Binder mutations at a mixed hydrophobic and acidic site on 2'-5' RNA ligase

This site on 2'-5' RNA ligase poses a problem of mixed chemistry. Hydrophobic side chains lie exposed on its strands and loops, among backbone groups, several acidic residues and some arginine. A binder has to cover the greasy parts without stranding polar groups away from water. The binder here is a helical miniprotein of 86 residues. All structures and effects on binding are computed estimates, presumably reasonable but never measured.

Target sequence: MGDVVSIELLLDDETQGSVRADWEHLARAGHSSLAAHTAPSNRPHITVLVRQSLPLVDFASASALLPVRVMLGTPIVFEHGDRGVLARPVVLDEALLAVYNAVRAAVPPGEDAPHTDPDSWTPHVTLARRLRLASLDDARALLGPERVGWAVGLRRGDSRTRTVTTFG

Starting binder sequence: MSEEERKIKLSKDLLRSALAFLKIAAKSSPEALRSALRFVYEVFSERIHGNPELKKFFVKKFKKKLKKSLKKDPKFRKLYKKYLLR

Here is the predicted structure of the unmutated complex.
Amino acid sequence: MGDVVSIELLLDDETQGSVRADWEHLARAGHSSLAAHTAPSNRPHITVLVRQSLPLVDFASASALLPVRVMLGTPIVFEHGDRGVLARPVVLDEALLAVYNAVRAAVPPGEDAPHTDPDSWTPHVTLARRLRLASLDDARALLGPERVGWAVGLRRGDSRTRTVTTFG
Amino acid sequence: MSEEERKIKLSKDLLRSALAFLKIAAKSSPEALRSALRFVYEVFSERIHGNPELKKFFVKKFKKKLKKSLKKDPKFRKLYKKYLLR
């Protein structure tokens, strides 16, 4: 695990529950799943920003824009070799983009992780990080339908200190 | 940058993100792509139909990026015509 700081959106209870059900169905069938991660802080989220380091800053302006609607689509895969990241895409609309921009306005300049920079931000909720592509059709068959839900919270995760701070 | 320039940039940024989302969905499955188009249209229908320049921009980039899917998937072609060519 590399040292990173992430700023993440948290989902309403019902949407979180549906994503956790997806995680559990994958795990029970023997697929890669985020259910295998045992940390108490392990929960469904949408990553907004990832940096190698980030000072503690105030995200009150971003938190004040919550809640915002999020539309979780049919699962997609980000392929890497014979495996991939299975995720539900989230459609980027004006309200969600405003939250993203408020987070970025609150942080100093820095090097963004892939898919989190302004030109390529691809919001999604991860289901599995190392799914075998040979198993993709079987894995997809286990997953629930598309869902409209809400982003209701914002948190900072720091892998170096193993701490989580929730805002708002 | 003028306020008009900021609004145009915002609209193009959102449309680029939508196209990236559709491209990823196209690589995943035909079902994912069709679902993604439905969601994208729900978000962007007012922008697409309210501004001819933005519609032209989006349709041009859409056809370029999703050409193979438009040729191979009749159901996707039908949705594309329904949502983006009206």

Each step mutates the working design, meaning the best variant so far, and is compared with it.

Step 1 is I24N+F44M+R47V. In the binder, Ile24 of helix 1 rests against target Ile76 and Phe78, while on helix 2 Phe44 grazes target Leu92 and Arg47 pairs with target Glu94. The predicted outcome is a loss of binding, and the mutations are dropped. The variant cannot be placed reliably on the target. Giving up hydrophobic packing and a salt bridge together could explain this, though no single mutation can be blamed.

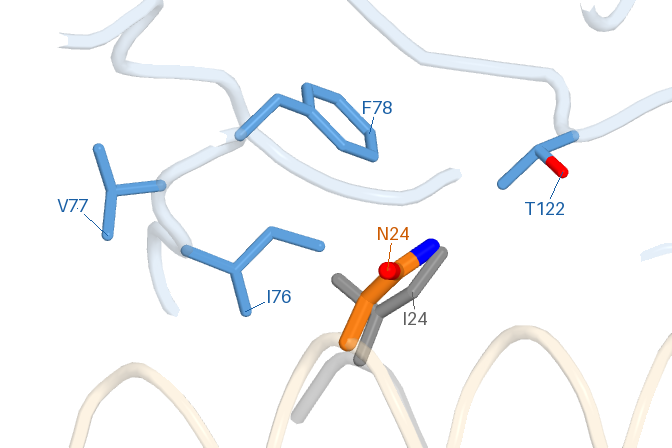
I24N, with the old side chain in gray, the new one in orange, and target Ile76, Val77, Phe78 and Thr122 in blue. Throughout, dashed lines are the polar contacts of just the one model drawn; only those that persist from model to model count as bonds in the text.

Step 2 is S28E+A32Q+F39V. Binder Ser28 touches target Ile76 and hydrogen-bonds to Arg140 and the Val77 backbone. Binder Ala32 skims target residues 74 to 76, and Phe39, on helix 2, covers target Leu72, Gly73, Val91 and Glu146. Applied to this binder, the set is predicted to be detrimental to binding and is not kept. No dependable pose emerges. The longer side chains may crowd the target, while valine may cover too little of it.

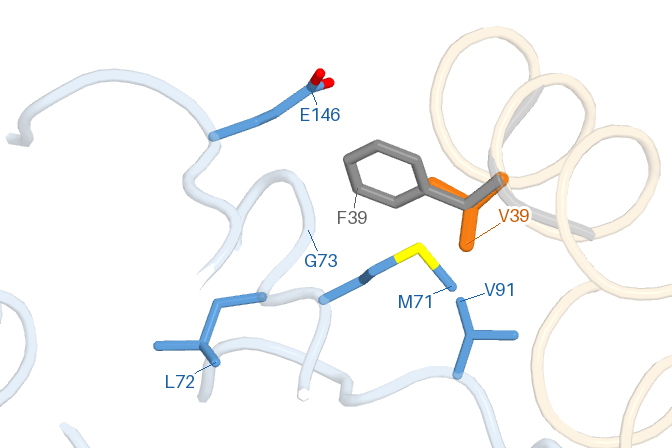
F39V, laid onto the earlier design's pose, beside target Met71, Leu72, Gly73, Val91 and Glu146.

Step 3, F39Y, adds a hydroxyl to that same ring over target Gly73 and Val91. With it in place, the binder is expected to bind about the same, so Phe39 stays. The pose is uncertain, leaving no contacts to interpret.

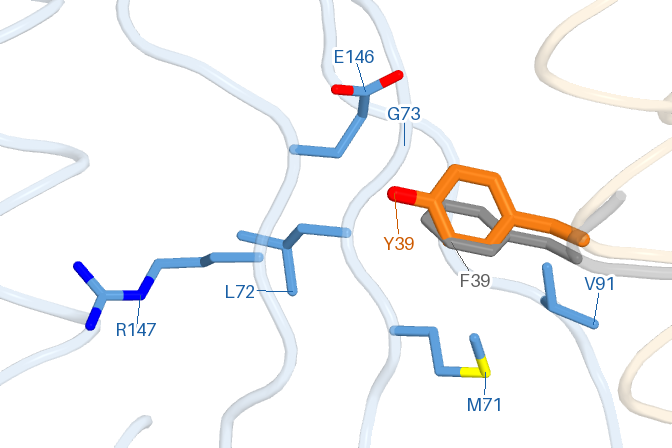
F39Y near target Met71, Gly73, Val91, Glu146 and Arg147.

Step 4, F21Y, adds a hydroxyl to the helix 1 ring that lies on target Pro89 and Val91. The computed outcome is a large gain in binding, and Tyr21 enters the working design. The ring keeps both partners, and binder Leu14 now also reaches target Asp93. The hydroxyl may suit the polar border of this patch, but the contacts do not explain so large an effect.

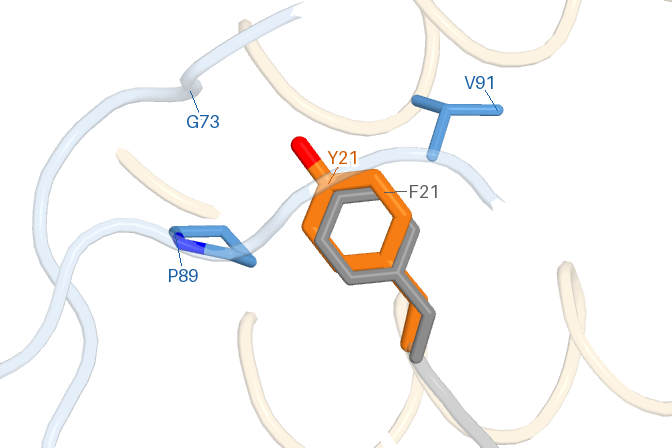
F21Y with target Gly73, Pro89 and Val91.

Step 5 is S35G+E42D+F44Q, all on helix 2. Binder Ser35 hydrogen-bonds to target Thr74 and Glu146, binder Glu42 leans on target Met71, and Phe44 brushes target residues 91 to 93. Applied here, the set is predicted to be strongly detrimental to binding and is discarded. Its placement is unreliable. Glycine has no hydroxyl to offer, and both glycine and aspartate favor helices less than the residues they replace, so helix 2 may be weakened.

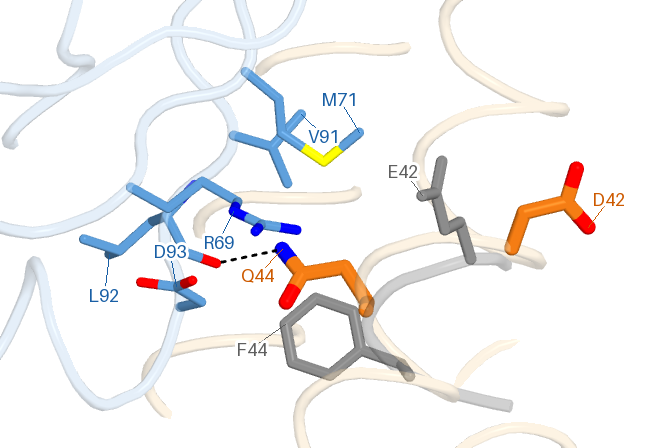
F44Q and E42D with target Arg69, Met71, Val91, Leu92 and Asp93.

Step 6 is D13R, on helix 1. Binder Asp13 has no steady partner in the working design, though it lies near target Asp119 in the starting complex. With D13R in place, the binder is expected to bind better, and the mutation is carried forward. Arg13 hydrogen-bonds to the backbone of target Pro118, while binder Phe39 leaves target Leu72. Either the new bond or the removal of negative charge beside an acidic loop could account for the gain.

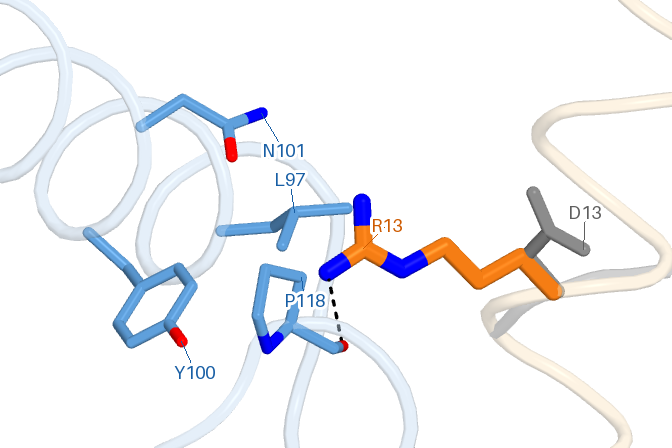
D13R with target Leu97, Tyr100, Asn101 and Pro118.

Step 7 is S28T+F39R+F44H. Binder Ser28 meets target Ile76, Val77 and Arg140; Phe39 now covers target Met71, Gly73, Val91, Glu146 and Val148; and Phe44 only skims the target loop around Leu92. The predicted outcome is a gain in binding, and all three mutations are kept. Thr28 retains the bond to the target Val77 backbone and packs against Ile76 and Val77. Arg39 lies along target Met71 and forms a salt bridge with Glu146, and His44 hydrogen-bonds to the target Leu92 backbone.

Elsewhere, binder Leu10, Ser17 and Tyr21 gain contacts with target Leu97, Trp121 and Ile76 respectively, while helix 2 gives up some packing on target Met71 and Thr74. Better polar pairing may reseat the binder, but the credit belongs to the set.

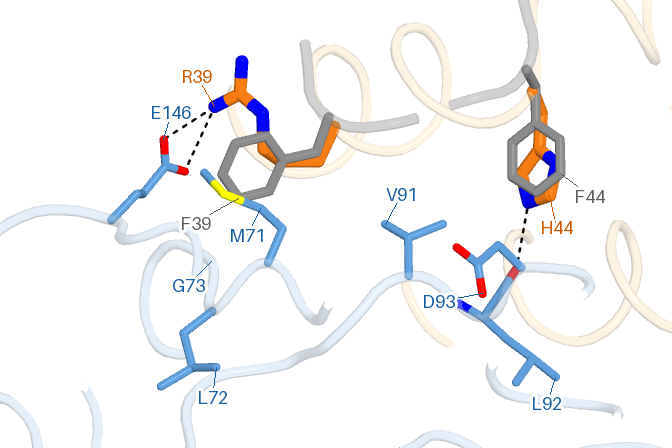
F39R and F44H with target Met71, Val91, Leu92, Asp93 and Glu146.

Step 8 is R13Q, at an arginine that now rests on target Leu97 and Pro118. Applied to this binder, it is predicted to be neutral for binding, and Arg13 stays. Gln13 touches target Leu97 and hydrogen-bonds to the Pro118 backbone, which suggests that positive charge is unnecessary here.

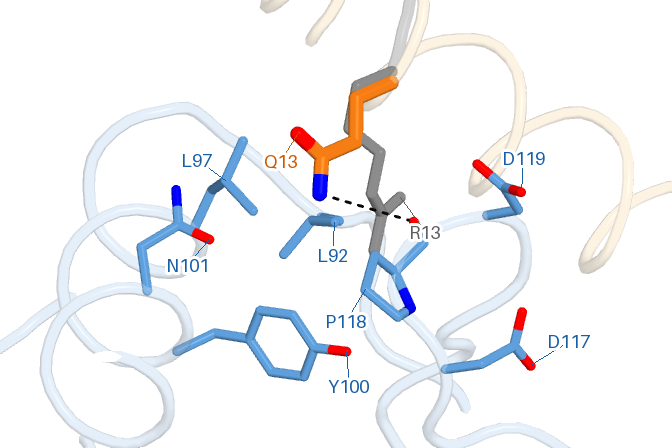
R13Q with target Leu97, Tyr100, Pro118 and Asp119.

Step 9 is V40E, at a helix 2 valine in slight contact with target Val91. With it in place, the binder is expected to bind far worse, so Val40 remains. Glu40 still only grazes Val91, but helix 1 contacts shift. Binder Arg16 and Tyr21 gain bonds to the backbones of target Asp119 and Thr122, while Leu10 and Leu14 come off target Leu97, and Leu14 also off target Glu94. A charge beside a hydrophobic surface probably disturbs how the helices sit, at a cost the new bonds do not repay.

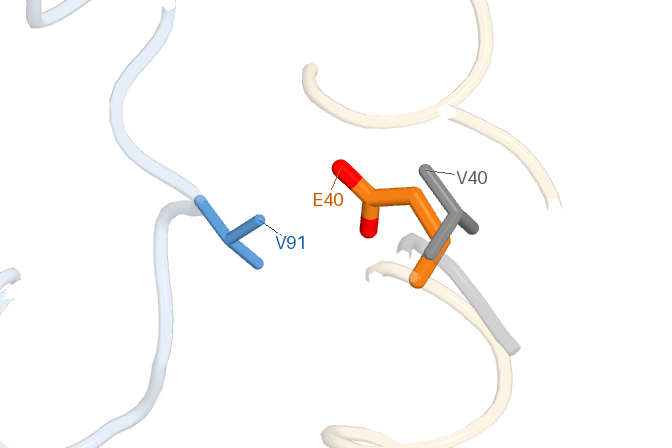
V40E beside target Val91.

Step 10, E31K, reverses the charge of a helix 2 glutamate that forms a salt bridge with target Arg140. The modelled outcome is no real change in binding, and Glu31 is retained. Lys31 hardly reaches Arg140. The bridge seems to be worth little, as is common for ion pairs exposed to water.

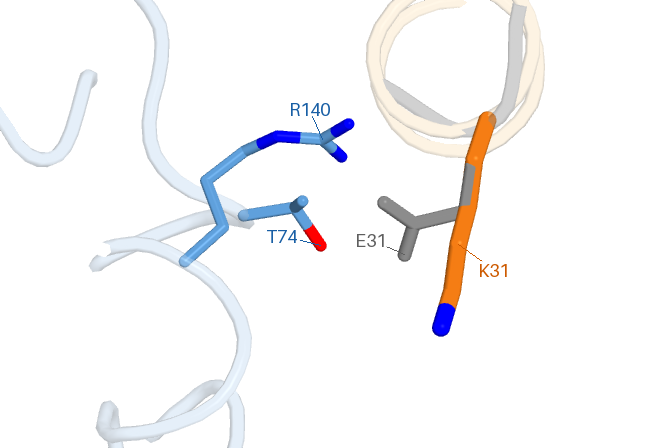
E31K with target Thr74 and Arg140.

Step 11 is S17I+S35Y+R39M. Binder Ser17 touches target Leu92 and bonds to the Trp121 backbone, Ser35 bonds to target Thr74 and Glu146, and Arg39 meets target Met71 and Glu146. Applied together, these mutations are predicted to be strongly detrimental to binding and are dropped. Ile17, Tyr35 and Met39 rest on target Leu92, Thr74 and Met71 respectively, but their predecessors' polar bonds are gone. Binder Thr28 and Glu42 add some packing, which apparently cannot offset the lost bonds or the bulk replacing the serines.

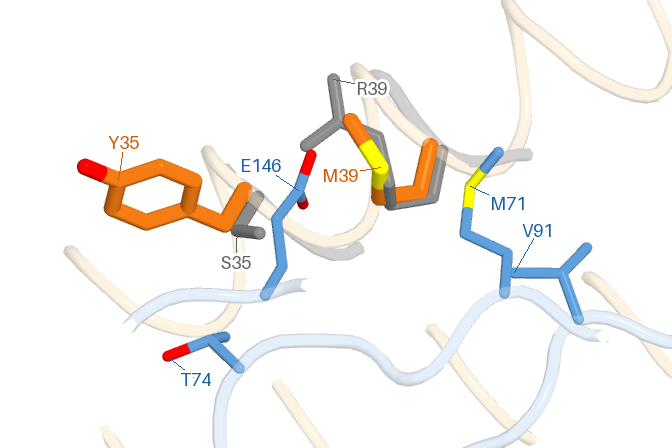
R39M and S35Y with target Met71, Thr74, Val91 and Glu146.

Step 12, E4K+E53K+S69A, changes residues on binder helices 1 and 3 that have no lasting contact with the target. With these in place, the binder is expected to bind about the same, and the working design stands. The replacements make no steady contact either, which probably explains the result.

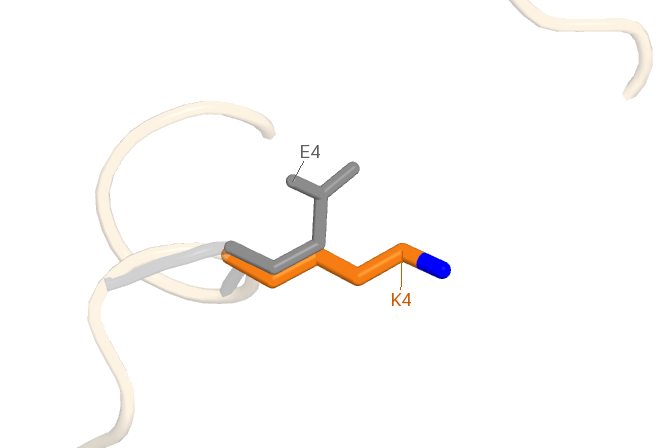
E4K, with no target residue close enough to be drawn.

Step 13 is T28Y+S29Y+H44M. Binder Thr28 sits against target Ile76 and Val77, the loop residue Ser29 bonds to target Arg140, and His44 bonds to the target Leu92 backbone. The predicted outcome is a large loss of binding, and nothing is kept. There is no trustworthy pose. Two aromatic rings may not fit where helix 1 ends close to the target strand, and methionine cannot replace the histidine's hydrogen bond.

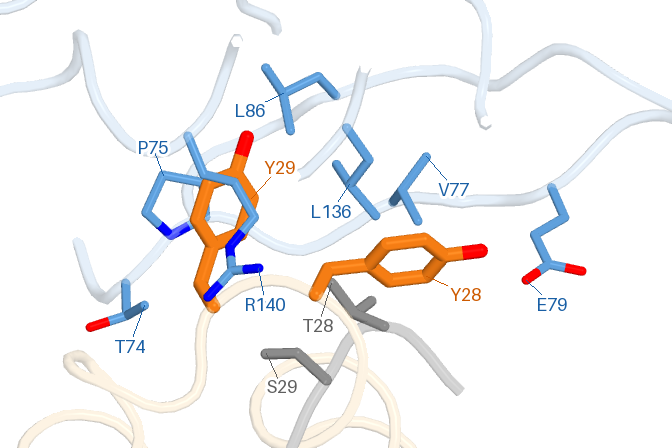
T28Y and S29Y, laid onto the earlier design's pose, near target Pro75, Val77, Glu79, Leu136 and Arg140.

Step 14 is L10K+K23E+R39E. Binder Leu10 lies on target Glu94 and Leu97, binder Lys23 has no steady partner, and Arg39 pairs with target Glu146. Applied to this binder, the set is predicted to be neutral for binding and is not adopted. Lys10 still touches target Leu97. Glu39 sits near the like charge of target Glu146, but packs against Met71 and Gly73 and bonds to the Thr74 backbone. Binder Ser35 loses its hydrogen bonds, and Val43 leaves target Asp93. Neither the Arg39 bridge nor the Ser35 bonds appear indispensable, although the new contacts may be compensating.

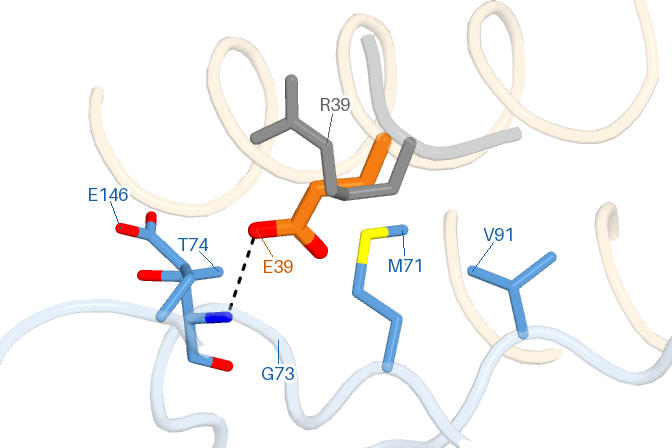
R39E with target Met71, Gly73, Thr74, Val91 and Glu146.

Step 15, L10K+L37F+F76L, again replaces the leucine on target Glu94 and Leu97, along with residues on binder helices 2 and 4 that lack steady target contacts. With these in place, the binder is expected to bind much as before, so the working design holds. Lys10 keeps target Leu97, probably through the hydrocarbon part of its side chain. Binder Phe37 and Leu76 stay off the interface, and Thr28 picks up target Arg140.

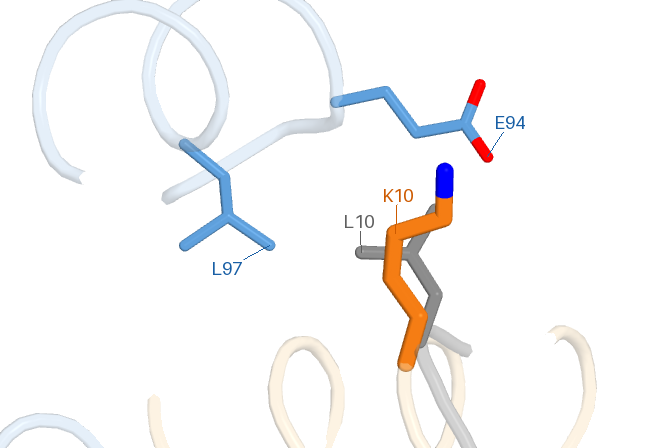
L10K with target Glu94 and Leu97.

Step 16 is R13S+A20V+E31K. Binder Arg13 rests on target Leu97 and Pro118, Ala20 just reaches target Thr122, and Glu31 pairs with target Arg140. The computed outcome is no real change in binding, and the set is left out. Ser13 bonds to target Asp119, Val20 packs against target Thr122, and binder Lys31 has no steady partner. Since arginine, glutamine and serine all serve at position 13, the gain in step 6 most likely comes from removing aspartate.

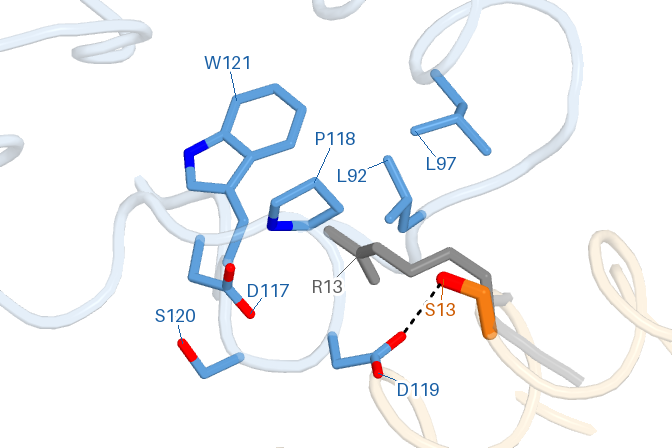
R13S with target Leu97, Pro118, Asp119 and Trp121.

The best design overall is the one from step 7. It carries D13R+F21Y+S28T+F39R+F44H and is predicted to bind far better than the start, with a confidently modelled interface.

Final binder sequence: MSEEERKIKLSKRLLRSALAYLKIAAKTSPEALRSALRRVYEVHSERIHGNPELKKFFVKKFKKKLKKSLKKDPKFRKLYKKYLLR

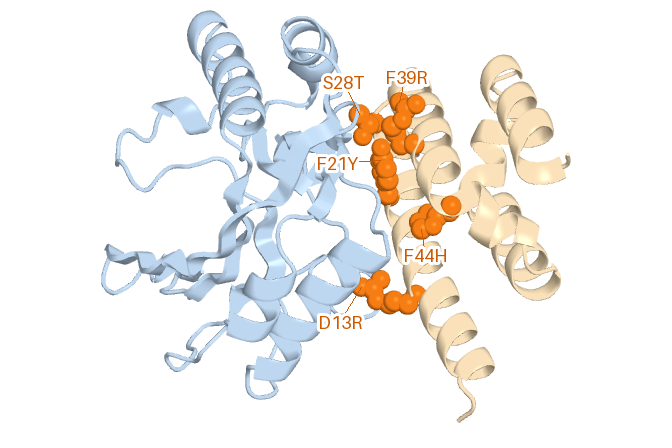
The whole final complex, with the target in pale blue, the binder in pale orange, and side chains that differ from the start as orange spheres.

The predictions favor a binder whose helix 1 covers the target's hydrophobic surface: Leu14 on target Leu92 and Leu97, Tyr21 on target Ile76, Pro89 and Val91, and Ile24 on target Ile76 and Phe78. Single mutations support tyrosine at binder position 21, a polar but non-acidic residue at 13, and valine over glutamate at 40. Grouped mutations suggest, less firmly, small polar side chains at 17, 28, 29 and 35, histidine at 44 to reach the target backbone, and arginine at 47 opposite target Glu94. Binder position 39 accepts long polar side chains of either charge in the combinations tried, and positions 10 and 31 tolerate lysine.

The predictions disfavor aspartate at 13 and glutamate at 40. They also disfavor combinations that put bulky side chains at the small polar positions, or that strip away several packing and hydrogen-bonding groups at once.